The target is mouse cathepsin F, a lysosomal cysteine protease of the papain family. The site addressed here is a largely hydrophobic surface formed by a short helix and neighbouring loops.

Target sequence: APPEWDWRKKGAVTEVKNQGMCGSCWAFSVTGNVEGQWFLNRGTLLSLSEQELLDCDKVDKACLGGLPSNAYAAIKNLGGLETEDDYGYQGHVQTCNFSAQMAKVYINDSVELSRNENKIAAWLAQKGPISVAINAFGMQFYRHGIAHPFRPLCSPWFIDHAVLLVGYGNRSNIPYWAIKNSWGSDWGEEGYYYLYRGSGACGVNTMASSAVVN

The starting binder, a three-helix miniprotein of 69 residues: SSSEEDKKLLKEITILIQKAMREKRDWVRKGKATPAEVIKSLKTVYDLAAAGQYAEALDHLKKFIAKVE

A model of the two together, with the target as the first chain:
Amino acid sequence: APPEWDWRKKGAVTEVKNQGMCGSCWAFSVTGNVEGQWFLNRGTLLSLSEQELLDCDKVDKACLGGLPSNAYAAIKNLGGLETEDDYGYQGHVQTCNFSAQMAKVYINDSVELSRNENKIAAWLAQKGPISVAINAFGMQFYRHGIAHPFRPLCSPWFIDHAVLLVGYGNRSNIPYWAIKNSWGSDWGEEGYYYLYRGSGACGVNTMASSAVVN
Amino acid sequence: SSSEEDKKLLKEITILIQKAMREKRDWVRKGKATPAEVIKSLKTVYDLAAAGQYAEALDHLKKFIAKVE
């Protein structure tokens, strides 16, 4: 794998979004992944609707939480995903208004990835941004730099937030993951979280997944 | 390495942190705390625990939850 990689530099990542007061991180993680997968396969970067997932993924619990695996299945079963422009974010659950005629993106399947961080990095560089889940306790205090949270309070046992891996690298020989968060562009480093890479910090390696677009 | 008492205290701290992480939006919505107050309290807990002051971290967290619940 290359020593560093950043999908933002390749045009595969939309602007940082904001989930607001809704526990919808799972939807933002999935749309970010699908946005990247669609770009890599079809050449067009589209900003995709989290609201569709909130309203139409009946297996998950909307603003009370969800899992990327359920969301991928929902996208497949619905027959696609609409854009943010066509199905805008409201931050609360609504009646499902999905229209197959308005869908702009579809996925064929989904995969769960290795827990090995070197394999995750290799996959990311070859195949696109990855949906991951982490323990987000330390993120509340994050401002900039590479975070290396106190391990007992960032335990992989207590995963509670879904985000998007968009790259990796080193700063002053400290390895990191570049993570797109969904708490607005004013949070962190322009909306991004840089987390120490190589020790399974905050459980970053435990729930890596991606949609598959053929 | 931690003593057995330290491990017990850390477990209690993590359970209550998880409760706070699940409930903080509700506390803010109901006016029981501002977002800044929640962050400040949780940072105090984090700093105390990272410094090995587990009993103090747990005490602070219990008091905060009792105040906002």
């Amino acid at each position: 794998a290359p020593p560093e990689w950043d999908w933002r530099k390749k045009g595969a990542v939309t602007e940082v979004k904001n989930q607001g007061m809704c526990g919808s991180c799972w939807a933002f993680s999935v749309t970010g992944n699908v946005e990247g997968q669609w770009f890599l396969n079809r050449g067009t970067l589209l900003s995709l609707s989290e609201q569709e997932l909130l309203d139409c993924d009946k297996v998950d619990k909307a603003c009370l939480g969800g899992l990327p695996s359920n969301a991928y299945a929902a996208i497949k079963n619905l027959g696609g995903l609409e854009t943010e422009d066509d199905y805008g974010y409201q931050g609360h659950v609504q009646t499902c208004n999905f229209s197959a005629q308005m869908a702009k993106v579809y996925i064929n399947d989904s995969v769960e990835l290795s827990r090995n961080e070197n394999k995750i990095a290799a996959w990311l560089a070859q195949k696109g941004p990855i949906s991951v889940a982490i323990n987000a306790f330390g993120m509340q205090f994050y401002r900039h730099g590479i975070a290396h949270p106190f391990r007992p309070l960032c335990s992989p046992w207590f995963i509670d937030h879904a985000v998007l891996l968009v790259g990796y690298g080193n700063r002053s020989n400290i390895p990191y993951w570049a993570i797109k968060n969904s708490w607005g562009s004013d949070w962190g480093e322009e909306g991004y979280y840089y987390l120490y890479r190589g020790s399974g910090a905050c459980g970053v390696n435990t729930m890596a997944s991606s949609a598959v677009v053929n | 390495s931690s003593s057995e008492e330290d491990k017990k205290l850390l477990k209690e701290i993590t359970i209550l942190i998880q409760k706070a992480m699940r409930e903080k939006r509700d506390w803010v919505r109901k006016g029981k705390a501002t977002p800044a107050e929640v962050i400040k309290s949780l940072k105090t807990v984090y700093d105390l625990a990272a410094a090995g002051q587990y009993a103090e971290a747990l005490d602070h967290l219990k008091k905060f939850i009792a105040k906002v619940e």

Initially, binder helix 1 lies against the target's M21, F137, Q140, P152, L153 and F158, while helix 2 meets its F137, F141, F150 and L153. All structures and outcomes here are computed rather than measured, and real binding may differ.

## Design 1: L42D, Y46I, A49F

Should the binder carry L42D, Y46I and A49F, its predicted affinity falls sharply. All three lie in helix 2. L42 normally rests on target F137 and F141, while A49 only grazes the surface. Y46 reaches target F137, F141, F150 and L153 and hydrogen-bonds to the F150 backbone. The variant cannot be placed reliably, but a charge among aromatic rings and the loss of the tyrosine are both plausible costs.

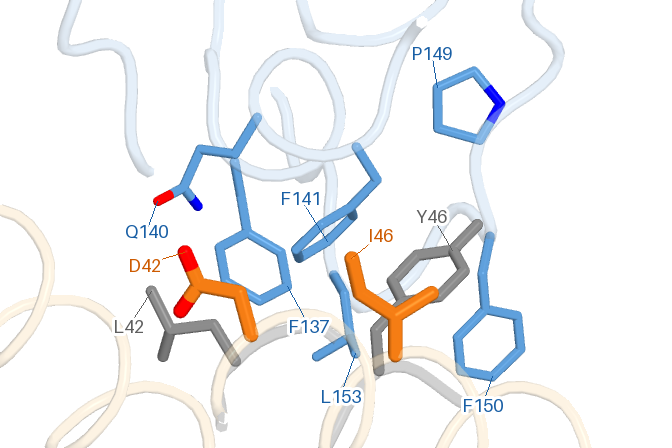
Y46I and L42D, overlaid on the earlier pose near target F137, F141 and F150, with old side chains gray, new ones orange and target residues blue. The close-ups each come from a single predicted structure, whose polar contacts are dashed; a bond that most other predictions lack is treated as absent in the text.

## Design 2: I17A, R25Y, Y54M

Computed for I17A, R25Y and Y54M: weaker binding. In helix 1, alanine at 17 keeps target F137 but loses L153. In helix 3, position 54 gives up a faint touch on target F150. Y25 retains the arginine's contact with target M21 and adds C22, G23 and a hydrogen bond to Q19, so new contacts at one position do not guarantee a better design.

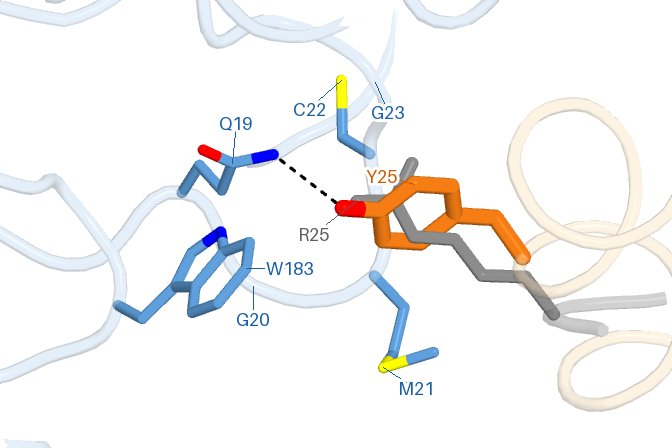
R25Y beside target Q19, M21, C22 and G23.

## Design 3: K24Q, K43M, Y46V

Consider K24Q, K43M and Y46V. Relative to the best design so far, still the starting one, predicted affinity is greatly lowered. K24 in helix 1 originally hydrogen-bonds to target Q140, and K43 in helix 2 leans on target F141. The new arrangement is uncertain, though valine is probably too short to replace the tyrosine.

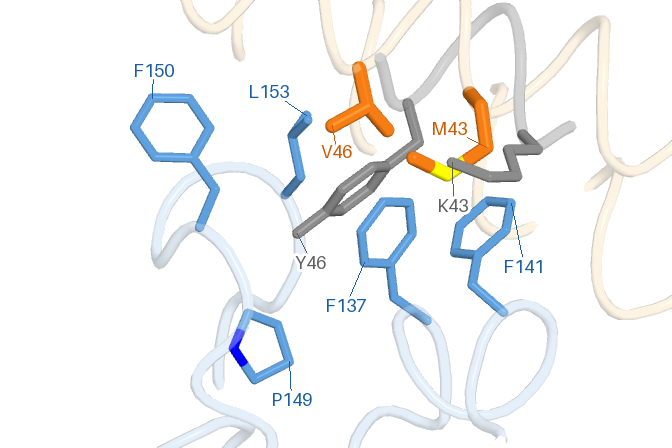
Y46V and K43M near target F137, F141 and F150.

## Design 4: M21S, R25Y, Y46F

Assuming the binder acquires M21S, R25Y and Y46F, the complex is expected to be far less stable. No dependable binding mode emerges. Serine removes most of the side chain with which binder M21, in helix 1, covers target F137 and Q140. Phenylalanine lacks the hydroxyl that Y46 offers the target backbone. Either loss could matter, as could the change at 25.

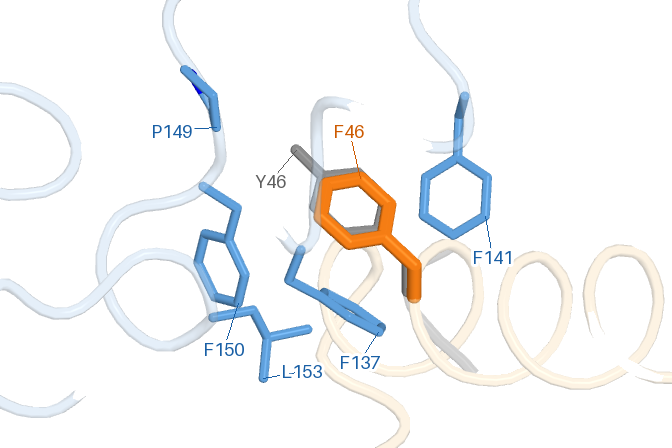
Y46F among target F137, F141, F150 and L153.

## Design 5: Q18L, A50W

With Q18L and A50W, modelled affinity falls steeply. Q18 in helix 1 originally lies on target F158, and A50 in helix 2 on target F150. Tryptophan may be too bulky for the alanine's place, but without a trustworthy pose this remains a guess.

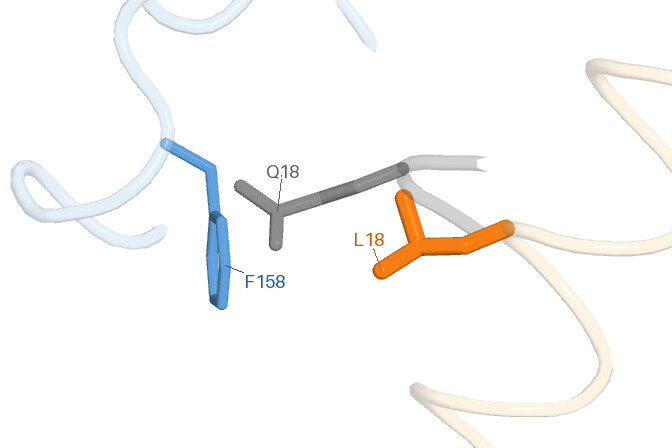
Q18L next to target F158.

## Design 6: L10W, A49L

Should the binder carry L10W and A49L, its predicted affinity drops greatly. L10 in helix 1 normally meets target P152, and A49 skims target F150 and L153. The variant's placement is unclear. Both side chains grow, which may hold the helices away from this target loop.

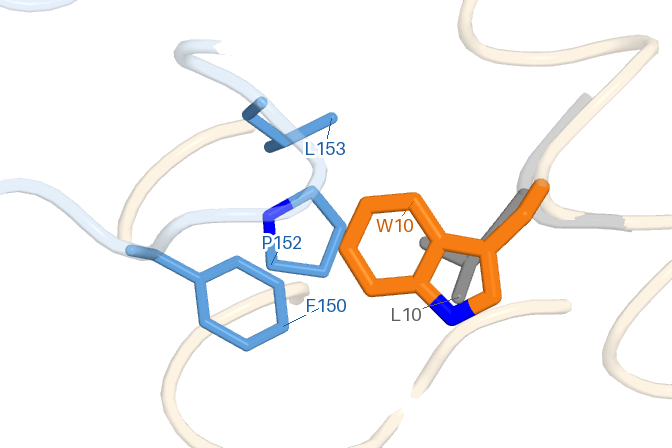
L10W, overlaid on the earlier pose, with target F150, P152 and L153.

## Design 7: P35R, A50E

Computed for P35R and A50E: tighter binding. In helix 2, glutamate at 50 lies against target F150 as alanine does, and position 35 has no lasting target contact before or after. Binder K24 even loses its hydrogen bond to target Q140, so the contacts do not explain the gain. Both substitutions are carried forward.

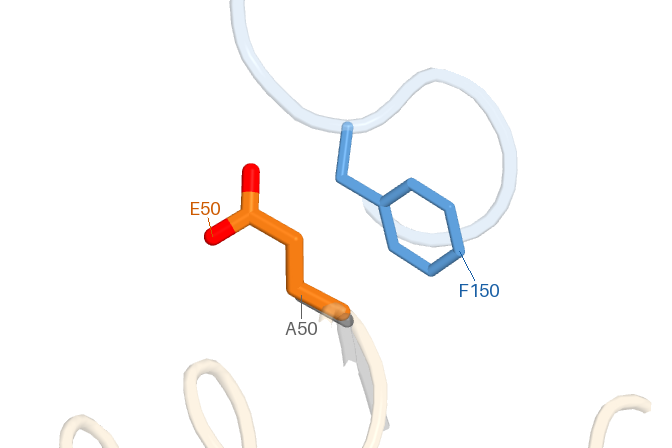
A50E beside target F150.

## Design 8: Q18R, V68N, E69Q

Consider Q18R, V68N and E69Q. Against the best design so far, predicted affinity is essentially unchanged. Arginine takes over the glutamine's contact with target F158, suggesting that different long polar side chains can lie along that ring. Positions 68 and 69, at the binder's C-terminus, stay clear of the target. Nothing is kept.

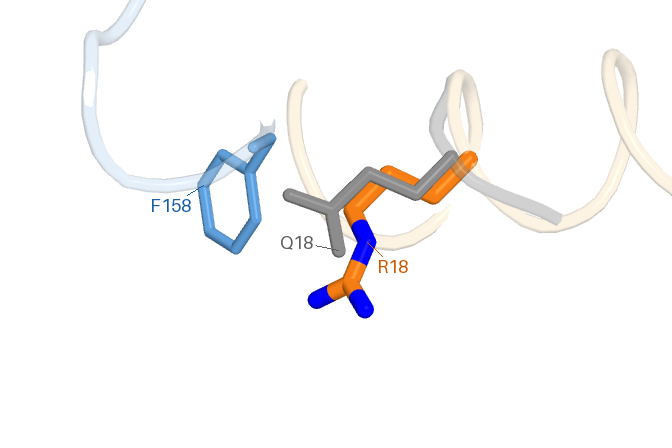
Q18R beside target F158.

## Design 9: T14V, Q18E

Assuming the binder acquires T14V and Q18E, the modelled complex is about as stable as before. Position 14 in helix 1 leaves target F158 and brushes P152 and L153, while E18 stays on F158. Binder K24 regains its hydrogen bond to target Q140, and binder V28 meets target M21. These shifts bring no net benefit, and the pair is not adopted.

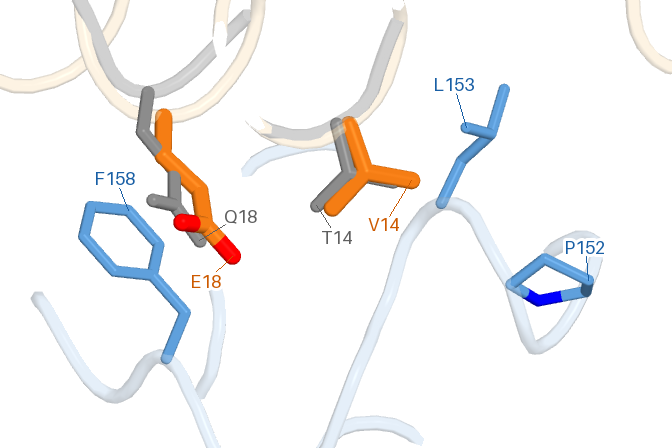
T14V and Q18E with target P152, L153 and F158.

## Design 10: K24G, R25A, I39M

With K24G, R25A and I39M, expected affinity falls heavily. Beforehand, R25 rests on target M21, K24 grazes target Q140, and I39 in helix 2 grazes target Q140 and F141. No reliable pose results. Alanine probably forfeits the arginine's contact, and the flexibility of glycine may loosen helix 1.

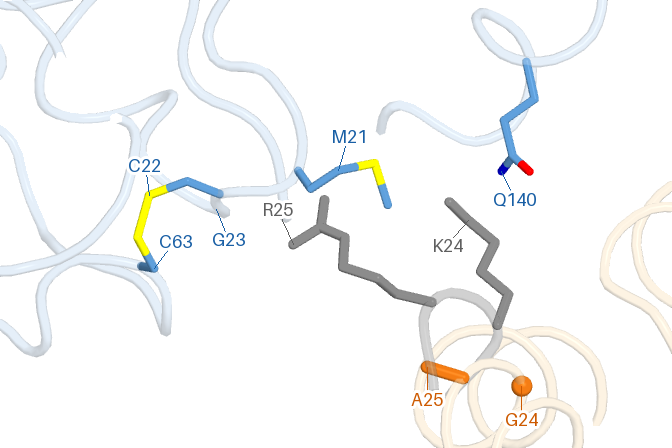
R25A and K24G near target M21, C22 and Q140.

## Design 11: T14V, Q18E, L42F

Should the binder carry T14V, Q18E and L42F, its predicted affinity rises. The first two are neutral together in design 9, which points to L42F, at least in their company. Phenylalanine keeps the leucine's contacts with target F137 and F141 and also reaches Q140, plausibly filling this aromatic patch better. V14 settles on target P152, and binder R22 joins E18 on target F158. All three substitutions are kept.

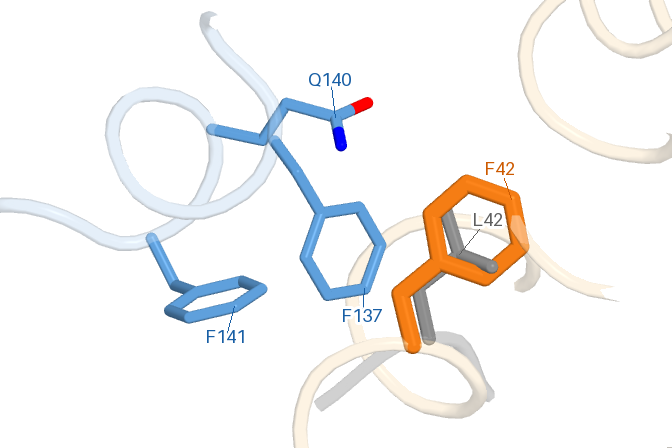
L42F against target F137, Q140 and F141.

## Design 12: I17V, R22K

Computed for I17V and R22K: stronger binding. In helix 1, I17 by now touches only target F137, whereas the smaller valine also meets L153. Lysine preserves the arginine's contact with target F158, and binder R25 gains a hydrogen bond to the backbone of target M21. Trimmer side chains may let the helix seat more closely. Both are retained, although their contributions cannot be separated.

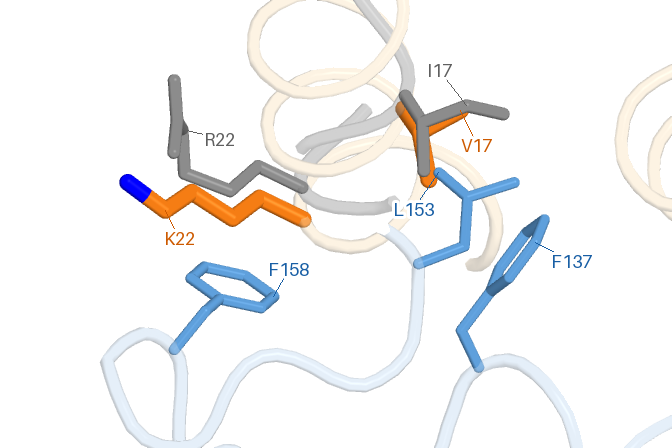
I17V and R22K with target F137, L153 and F158.

## Design 13: E18Q, I39L

Consider E18Q and I39L. Relative to the best design so far, modelled affinity is lowered. Both positions keep their target partners, F158 for 18, and Q140 and F141 for 39. However, binder K22 leaves target F158, and K24 trades packing against target Q140 for a hydrogen bond. The cost may therefore be indirect.

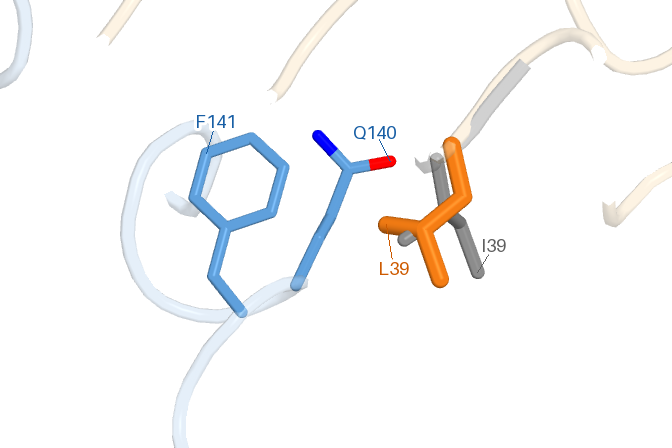
I39L beside target Q140 and F141.

## Design 14: Y46F, Y54I

Assuming the binder acquires Y46F and Y54I, the complex is predicted to be much less stable. Its geometry becomes uncertain. Since Y54 only skims target F150, suspicion falls on the lost hydroxyl of Y46, as in design 4. An effect of isoleucine on helix 3 cannot be excluded.

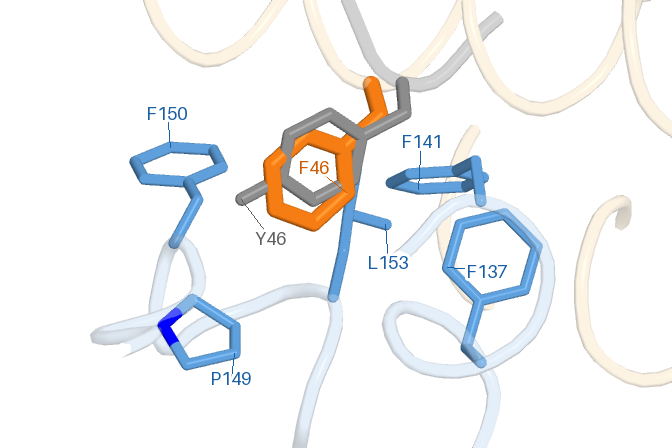
Y46F near target F141, P149, F150 and L153.

## Design 15: R25N, I39Q, F42H

With R25N, I39Q and F42H, predicted affinity stays roughly where it is. N25 loses the hydrogen bond and most of the contact with target M21, but binder R29 now bonds to that backbone. Q39 leaves target F141 and hydrogen-bonds to the Q140 backbone. H42 keeps a ring against target F137 and Q140 and also bonds to the latter. Polar gains seem to offset the losses, and the substitutions are not kept.

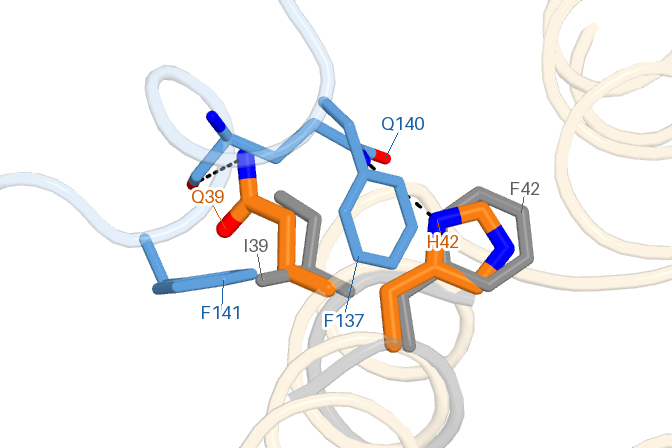
F42H and I39Q with target F137, Q140 and F141.

## Design 16: V14Y, R35M

Should the binder carry V14Y and R35M, its expected affinity falls sharply. Tyrosine at 14 lies on target S155 and F158 instead of P152, and position 35 loses a slight touch on target M21. Binder V17, K22 and K24 lose their packing against target L153, F158 and Q140, respectively, suggesting that the large ring displaces helix 1.

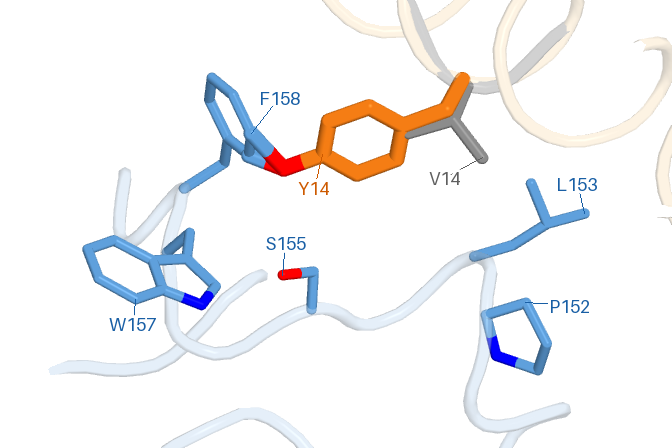
V14Y near target P152, S155 and F158.

## What the target wants

The best design overall is design 12, predicted to bind far better than the start. It carries T14V, I17V, Q18E, R22K, P35R, L42F and A50E.

Its sequence: SSSEEDKKLLKEIVILVEKAMKEKRDWVRKGKATRAEVIKSFKTVYDLAEAGQYAEALDHLKKFIAKVE

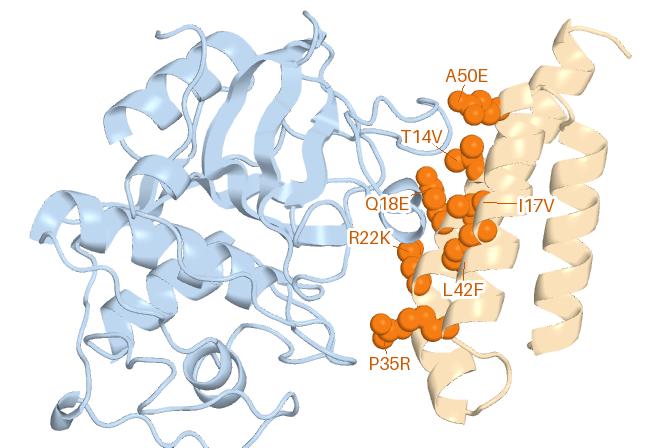
The final complex, with the target pale blue, the binder pale orange and side chains that differ from the start as orange spheres.

The predictions favor a binder that covers the target's F137, F141, F150 and L153. On helix 2, this means tyrosine at 46, whose ring meets all four while it hydrogen-bonds to the F150 backbone. Every design replacing it fares far worse, although none changes it alone. A ring also suits position 42, where phenylalanine is favored and histidine is tolerated alongside other polar substitutions. Binder I39, K43 and E50 line the edges of this patch.

On helix 1, the predictions favor modest aliphatic side chains: L10 and V14 on target P152, and V17 on target F137 and L153. Binder M21 spans target F137, Q140 and F158. Long polar side chains suit the rim, with 18 and 22 on target F158, K24 on target Q140, and R25 bonded to the backbone of target M21.

The designs predicted to bind worse suggest avoiding bulky residues at binder positions 10, 14, 49 and 50, aspartate at 42, and very small residues at 17, 21 and 24. Each of these comes with other substitutions, so the individual warnings are inferences.